The target is 2-amino-4-hydroxy-6-hydroxymethyldihydropteridine pyrophosphokinase from Nitrosomonadales.

Target sequence: MHKIFIGLGSNLKNPQQKIKSAIQLIQEIDTVNLISQSSLYETPPIGFIDQPHFINAVIEISSPINFSDLLVNLLRVEEDFGRIRMQKNGPRTLDLDILLFDDLVLNSQTLTIPHPRMHERLFVLIPLLEISPLLSMPNHGSISTLIANLPTQDIKRIDS

Starting nanobody, numbered sequentially along the chain: QVQLVESGGGSVQAGGSLRLSCAASGYTEDIYVIAWFRQAPGKGDERVAVISTKKGETNYADSVKGRFTISQDNAKNTVYLQMNSLKPEDTALYYCASIPIRYGEPFRVNWGQGTQVTVSS

Predicted structure:
């Protein structure tokens, strides 16, 4: 059984409901058990153009699934949400990322674990803290130390 | 807001002990983690100990493992750092930080002002 953390994000119409629906679909992947689910968090968009706020969450799952098959399943979940929201020039409605997979350190063209920028992103680290407060990552150390040393970022919890 | 006040610092000879306190006040039910950091002269900040206030789990820097113990008293909203077998290298400003997860408000780390520990040989 692998210990796996998945990041979820959405900034399109009804992003909270899309994240909740995505978690349900992930639980329906064969052999996957949901262990923990963070609250939903809201962050403003990054960049020069006003965009809707992002909603983010993190879940912990347990499964014997290998990381390649997991990636395929997560991509299919993302596409189902993109197909449902088929609009011209629309961005992807849902982002699913493998954040951590046991203590695996993997760097390939298709997948990097730990996720390459998670150690810099409070919208990943804060939900992780909520569900696994003493978690330590390969090569980056304790998430509580990472959070304490990062610049202030505008993030807030929006559900219980 | 959470306010953090450290106490218990002072001067001690090598081999001695001190107990630091980090008292939290304000809206403390959102605190998930309290950590002790130290800043020695000419060095960067080091996280020496951390406690998950909801679960009671703890972790320590290698430099203090076996000598320092972090604990909490929820009735007093206070976290303690028991420091035994002190060495001159432990001389530093010690301060605590809290990491809250607060509904509806922007996130921020809350820092205390610090308490000085000086260990003489």

All structures and effects described here are computed predictions, not measurements.

The S52D/F107Y mutant is predicted to bind more tightly than the starting design and becomes the current lead. In CDR2, D52 keeps the serine's contact with target P133 but not L134. In CDR3, Y107 still rests on target I126, I147 and I155, but loses L122 and the backbone hydrogen bond to I155. These contacts do not explain the gain.

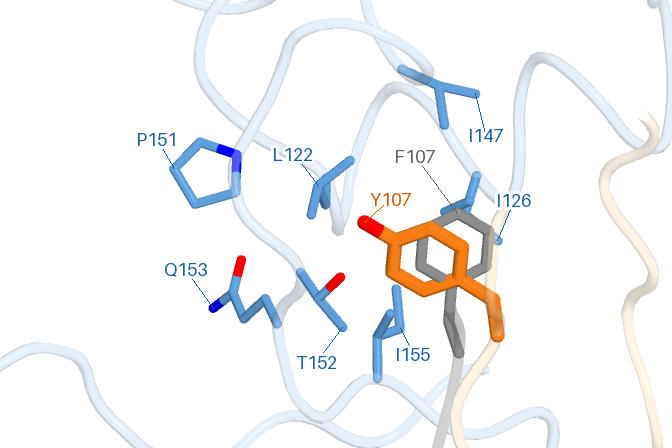
F107Y near target L122, I126, I147 and I155, with the old side chain gray, the new one orange and target residues blue. The close-ups each come from a single predicted structure, whose polar contacts are dashed; the description keeps to bonds found in a majority of the models.

Adding P100W/Y103F in CDR3 gives a design predicted to bind much more tightly, and both mutations are kept. Neither residue at 100 makes a lasting target contact. F103 moves from target R157 to I158, D159 and S160, while binder Y107 gains a hydrogen bond to the Q153 backbone and gives up I147. The loop may sit better against the target's C-terminal stretch, but neither mutation can be credited alone.

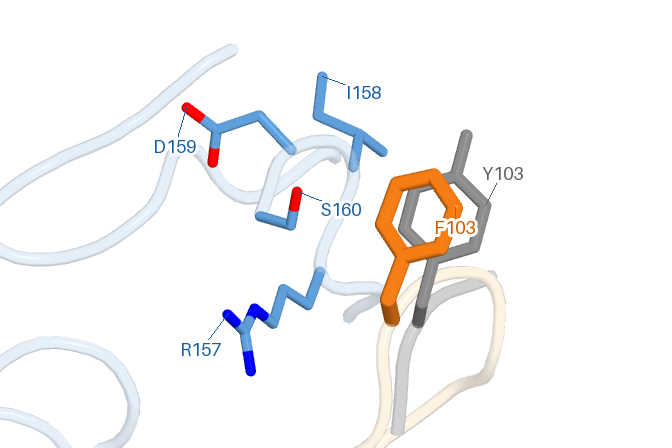
Y103F beside target R157, I158, D159 and S160.

I99D/R102K is predicted to bind much more weakly than the current lead, and no reliable complex emerges. Both positions are in CDR3, where R102 only grazes target R157 but I99 lies against L129, S144 and I147. Putting a carboxylate on that largely nonpolar patch is the likelier cause.

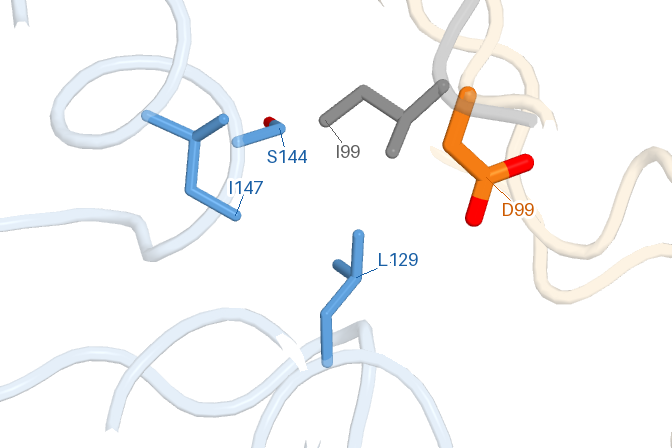
I99D with target L129, S144 and I147.

With G104N/Y107N, the nanobody is predicted to bind far more weakly. These CDR3 positions keep their backbone hydrogen bonds to target R157 and I155. However, N107 retains side-chain packing only on I126, losing L122, I155 and the bond to Q153. Backbone pairing seems insufficient without the ring, although replacing the flexible glycine could also strain the loop.

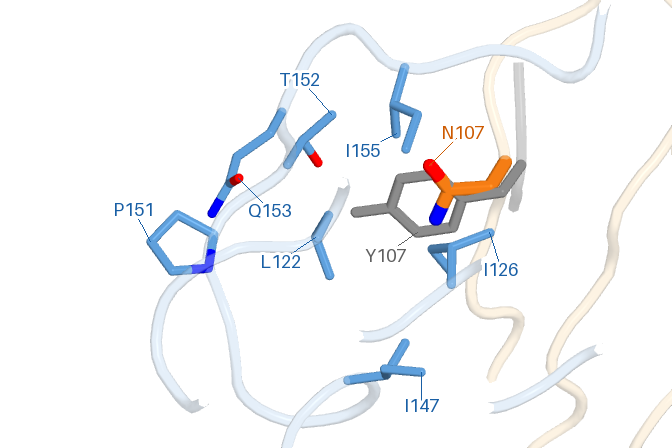
Y107N among target L122, I126, Q153 and I155.

N59T/Y107G is also predicted to bind much more weakly, with its placement left uncertain. N59 in CDR2 hardly reaches target L134, so it has little to lose directly. Glycine at 107 removes the entire side chain that covers target L122, I126 and I155, which probably matters more.

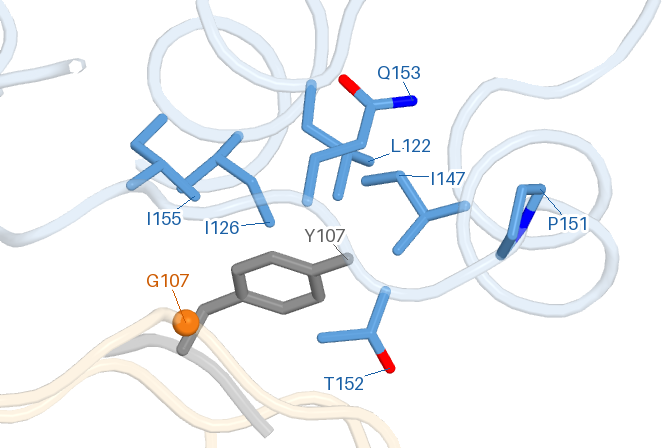
Y107G with target L122, I126, I147 and I155.

The D52E/I99F/I101Y mutant is predicted to bind far more weakly. E52 keeps target P133 but loses L134, and F99 touches the same residues as isoleucine. In CDR3, Y101 leaves target Y41, I126 and R157 for E130. Binder F37 and N59 pick up contacts, but the hydrogen bonds from binder R47 to S142 and from Y107 to Q153 disappear. The larger rings may shift the whole nanobody on the target.

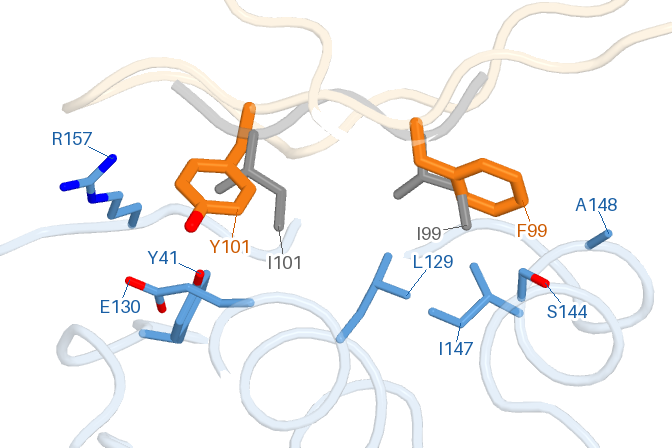
I101Y and I99F near target Y41, L129, E130, I147 and R157.

Y32D/D52E yields a design predicted to bind much more weakly. In CDR1, Y32 lies against target E130, whereas D32 makes no stable contact and could be repelled by that acid. E52 again holds P133 without L134, and binder V33 trades P133 for L129. Either mutation could account for the loss.

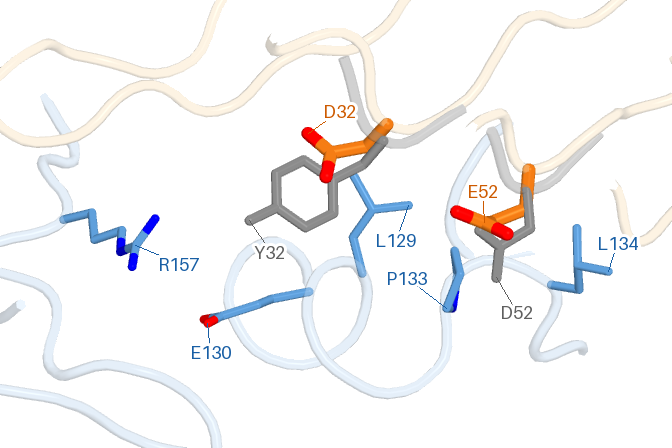
D52E and Y32D near target E130, P133 and L134.

D30S/F103L is predicted to bind about as tightly as the current lead, which stays in place. Position 30 in CDR1 is off the interface with either residue. L103 keeps target I158 and D159 and exchanges S160 for R157, suggesting that a nonpolar side chain can serve here without being aromatic.

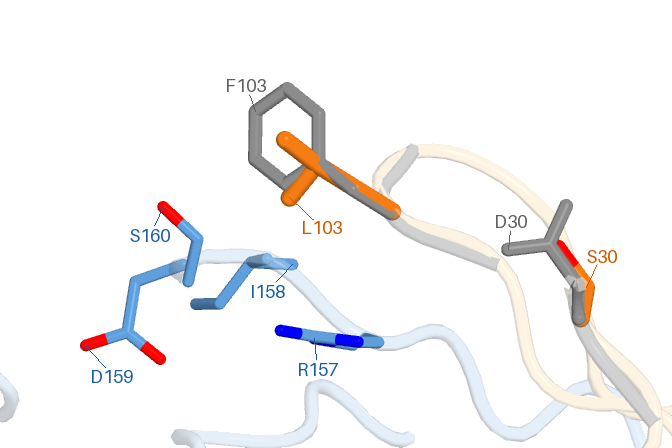
F103L and D30S, shown with target R157, I158, D159 and S160.

The Y32N/R102V mutant is predicted to bind far more weakly. V102, like arginine, only brushes target R157. N32 loses E130 and scarcely reaches L129, and neighboring binder V33 loses P133. Since asparagine is neutral, charge repulsion cannot explain both position 32 results, and the missing ring is a plausible shared cause.

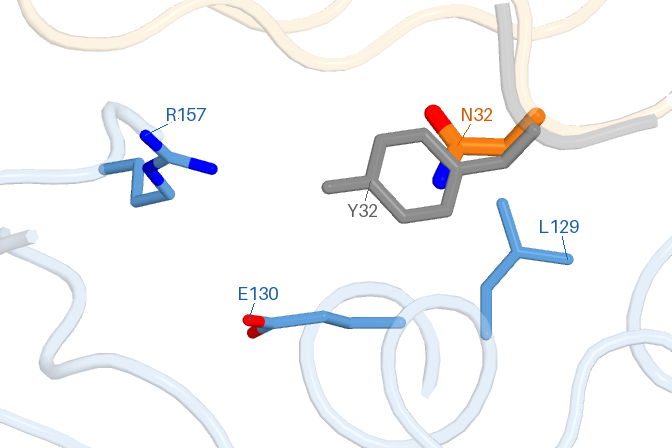
Y32N near target L129, E130 and R157.

For I101R/E105N, the prediction is that it binds much more weakly, without a dependable binding position. E105 in CDR3 only skims target I155, K156 and R157, while I101 sits against Y41, I126 and R157. A long, positive side chain probably suits that partly nonpolar site poorly, especially beside the target's own arginine.

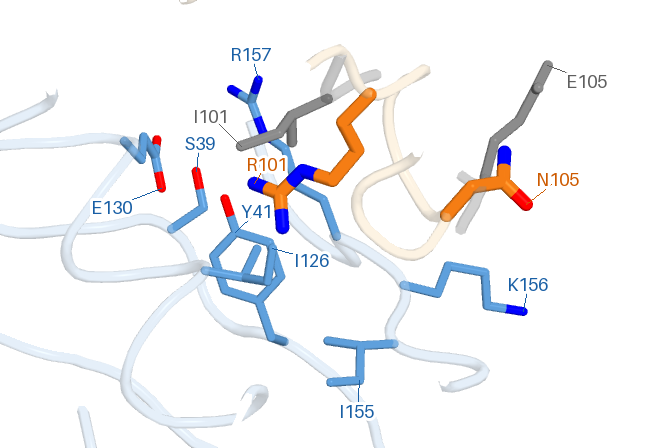
I101R and E105N laid onto the current lead's pose, near target Y41, I126, K156 and R157.

E57W/E105D/Y107Q is predicted to bind far more weakly, and its docking is unresolved. E57 in CDR2 and E105 make only marginal contacts, at target L134 and around K156 respectively. Glutamine at 107 can form hydrogen bonds but lacks tyrosine's broad face for covering L122, I126 and I155. That fits the earlier losses at 107, though the other mutations may contribute.

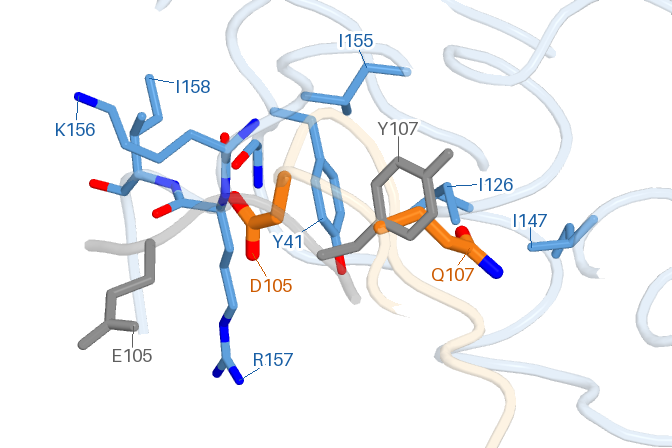
Y107Q and E105D laid onto the current lead's pose, near target I126, I155, K156 and R157.

R102K/F103W/E105N is predicted to bind more weakly. K102 remains at the fringe of target R157, and N105 gains a backbone hydrogen bond to that residue. W103 also lies on R157, giving up I158, D159 and S160. The lost packing may outweigh the new bond, as tryptophan leaves the residues that phenylalanine and leucine both reach.

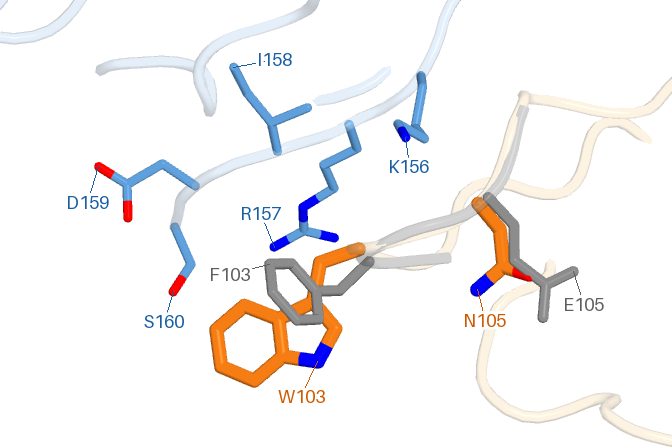
F103W and E105N along target K156 to S160.

The I34M/E57K/R108G mutant is predicted to bind more tightly and becomes the current lead. Positions 34 in CDR1 and 108 in CDR3 have no lasting target contact before or after, and K57 stays at the edge of target L134. The new contacts arise elsewhere: binder V33 adds L129 and S144, and framework R47 hydrogen-bonds to T145. The effect may be indirect, through loop shape or charge, and cannot be assigned to one mutation.

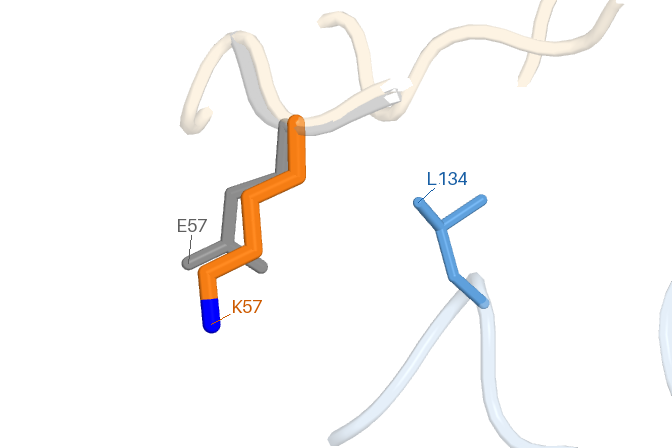
E57K beside target L134.

On this background, V33S/E105Y is predicted to bind much more weakly, and no trustworthy arrangement is found. V33 in CDR1 bridges target L129, P133 and S144, where a small polar serine would offer less nonpolar surface. Tyrosine also adds bulk at 105, close to the stretch that pairs with the target backbone. Either could disrupt the fit.

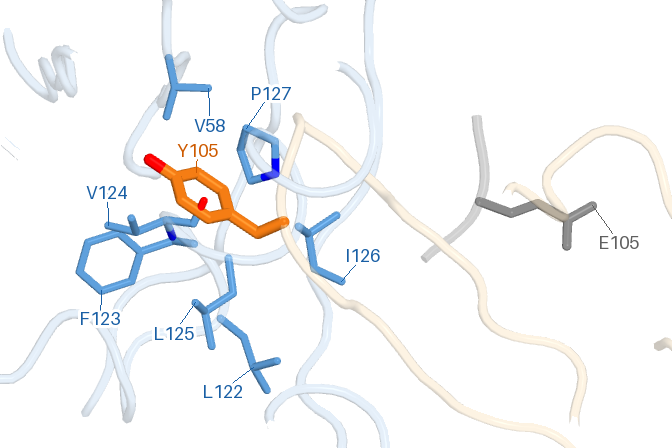
E105Y laid onto the current lead's pose, with target V58 and L122 to P127.

V33P/N59D/V109I is likewise predicted to bind far more weakly, with no clear docking. Proline could distort CDR1 where V33 meets target L129, P133 and S144. D59 adds charge near L134, and I109 enlarges the CDR3 side chain resting on A148. Without a reliable structure, their contributions remain open.

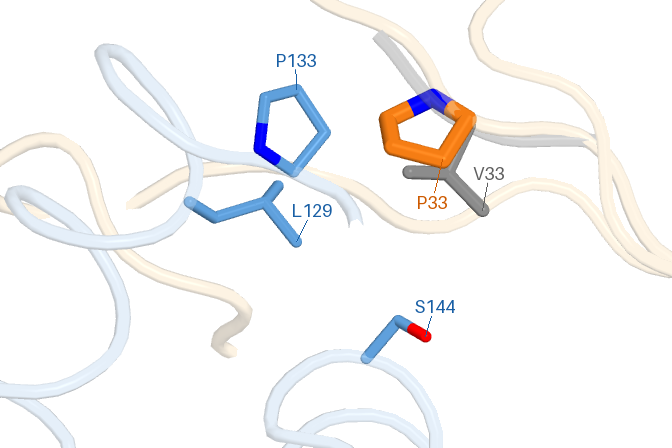
V33P laid onto the current lead's pose, with target L129, P133 and S144.

With I99L/I101W, the design is predicted to bind much more weakly and cannot be placed with confidence. Both side chains stay hydrophobic, so shape is the likely problem. Leucine branches differently from the isoleucine lying on target L129, S144 and I147, and tryptophan may be too large for the space among Y41, I126, E130 and R157.

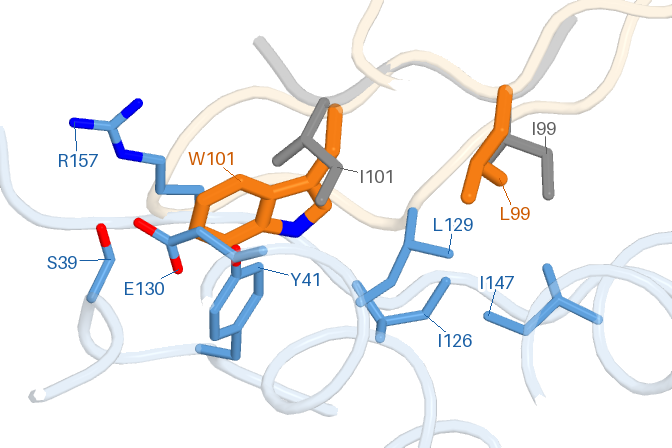
I101W and I99L laid onto the current lead's pose, near target Y41, I126, L129, I147 and R157.

K57R/V109D is predicted to bind far more weakly, again with an uncertain complex. Arginine preserves the charge at a position that hardly meets target L134. Aspartate replaces the valine on target A148 with a charged group, which seems the more disruptive change.

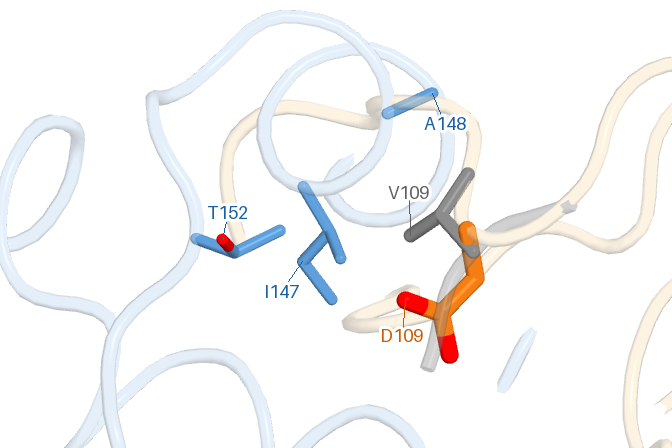
V109D laid onto the current lead's pose, near target I147, A148 and T152.

The best design overall carries I34M/S52D/E57K/P100W/Y103F/F107Y/R108G. It is predicted to bind much more tightly than the starting nanobody, with a confidently modelled interface.

Final sequence: QVQLVESGGGSVQAGGSLRLSCAASGYTEDIYVMAWFRQAPGKGDERVAVIDTKKGKTNYADSVKGRFTISQDNAKNTVYLQMNSLKPEDTALYYCASIWIRFGEPYGVNWGQGTQVTVSS

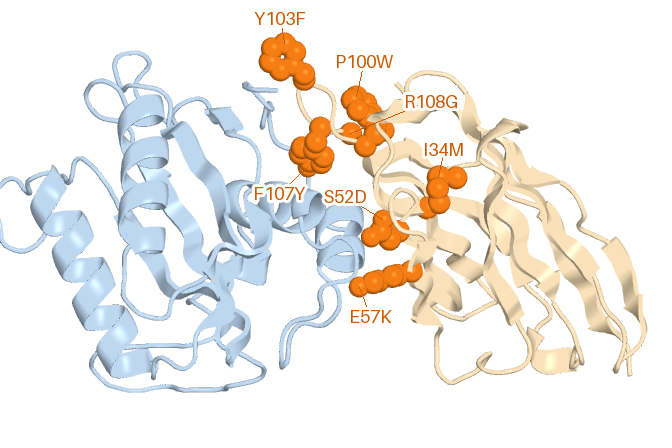
The final complex, with the target pale blue, the nanobody pale orange and side chains that differ from the start as orange spheres.

The predictions favor a CDR3 that combines close nonpolar packing with backbone pairing, although every mutant changes several positions, so individual preferences are inferred. They favor isoleucine at binder 99, on target L129, S144 and I147, and at 101, among Y41, I126, E130 and R157. Position 107 suits an aromatic ring over target L122, I126 and I155, with tyrosine in the best design. Binder G104 and Y107 make backbone hydrogen bonds to R157 and I155, and phenylalanine or leucine at 103 covers I158 and D159.

Around that core, the favored binder keeps Y32 on target E130, V33 on L129, P133 and S144, V50 on L134, and D52 on P133 and L134. Binder V109 and W111 rest on A148, and R47 hydrogen-bonds to S142, S144 and T145. W100, M34, K57 and G108 are worth retaining because they arrive with predicted gains, despite making little or no contact.

The changes to avoid, on these predictions, are charge or extra bulk at 99, 101 and 109, loss of the ring at 32 or 107, and serine or proline at 33. Glutamate at 52 and tryptophan at 103 also appear only in mutants predicted to bind more weakly.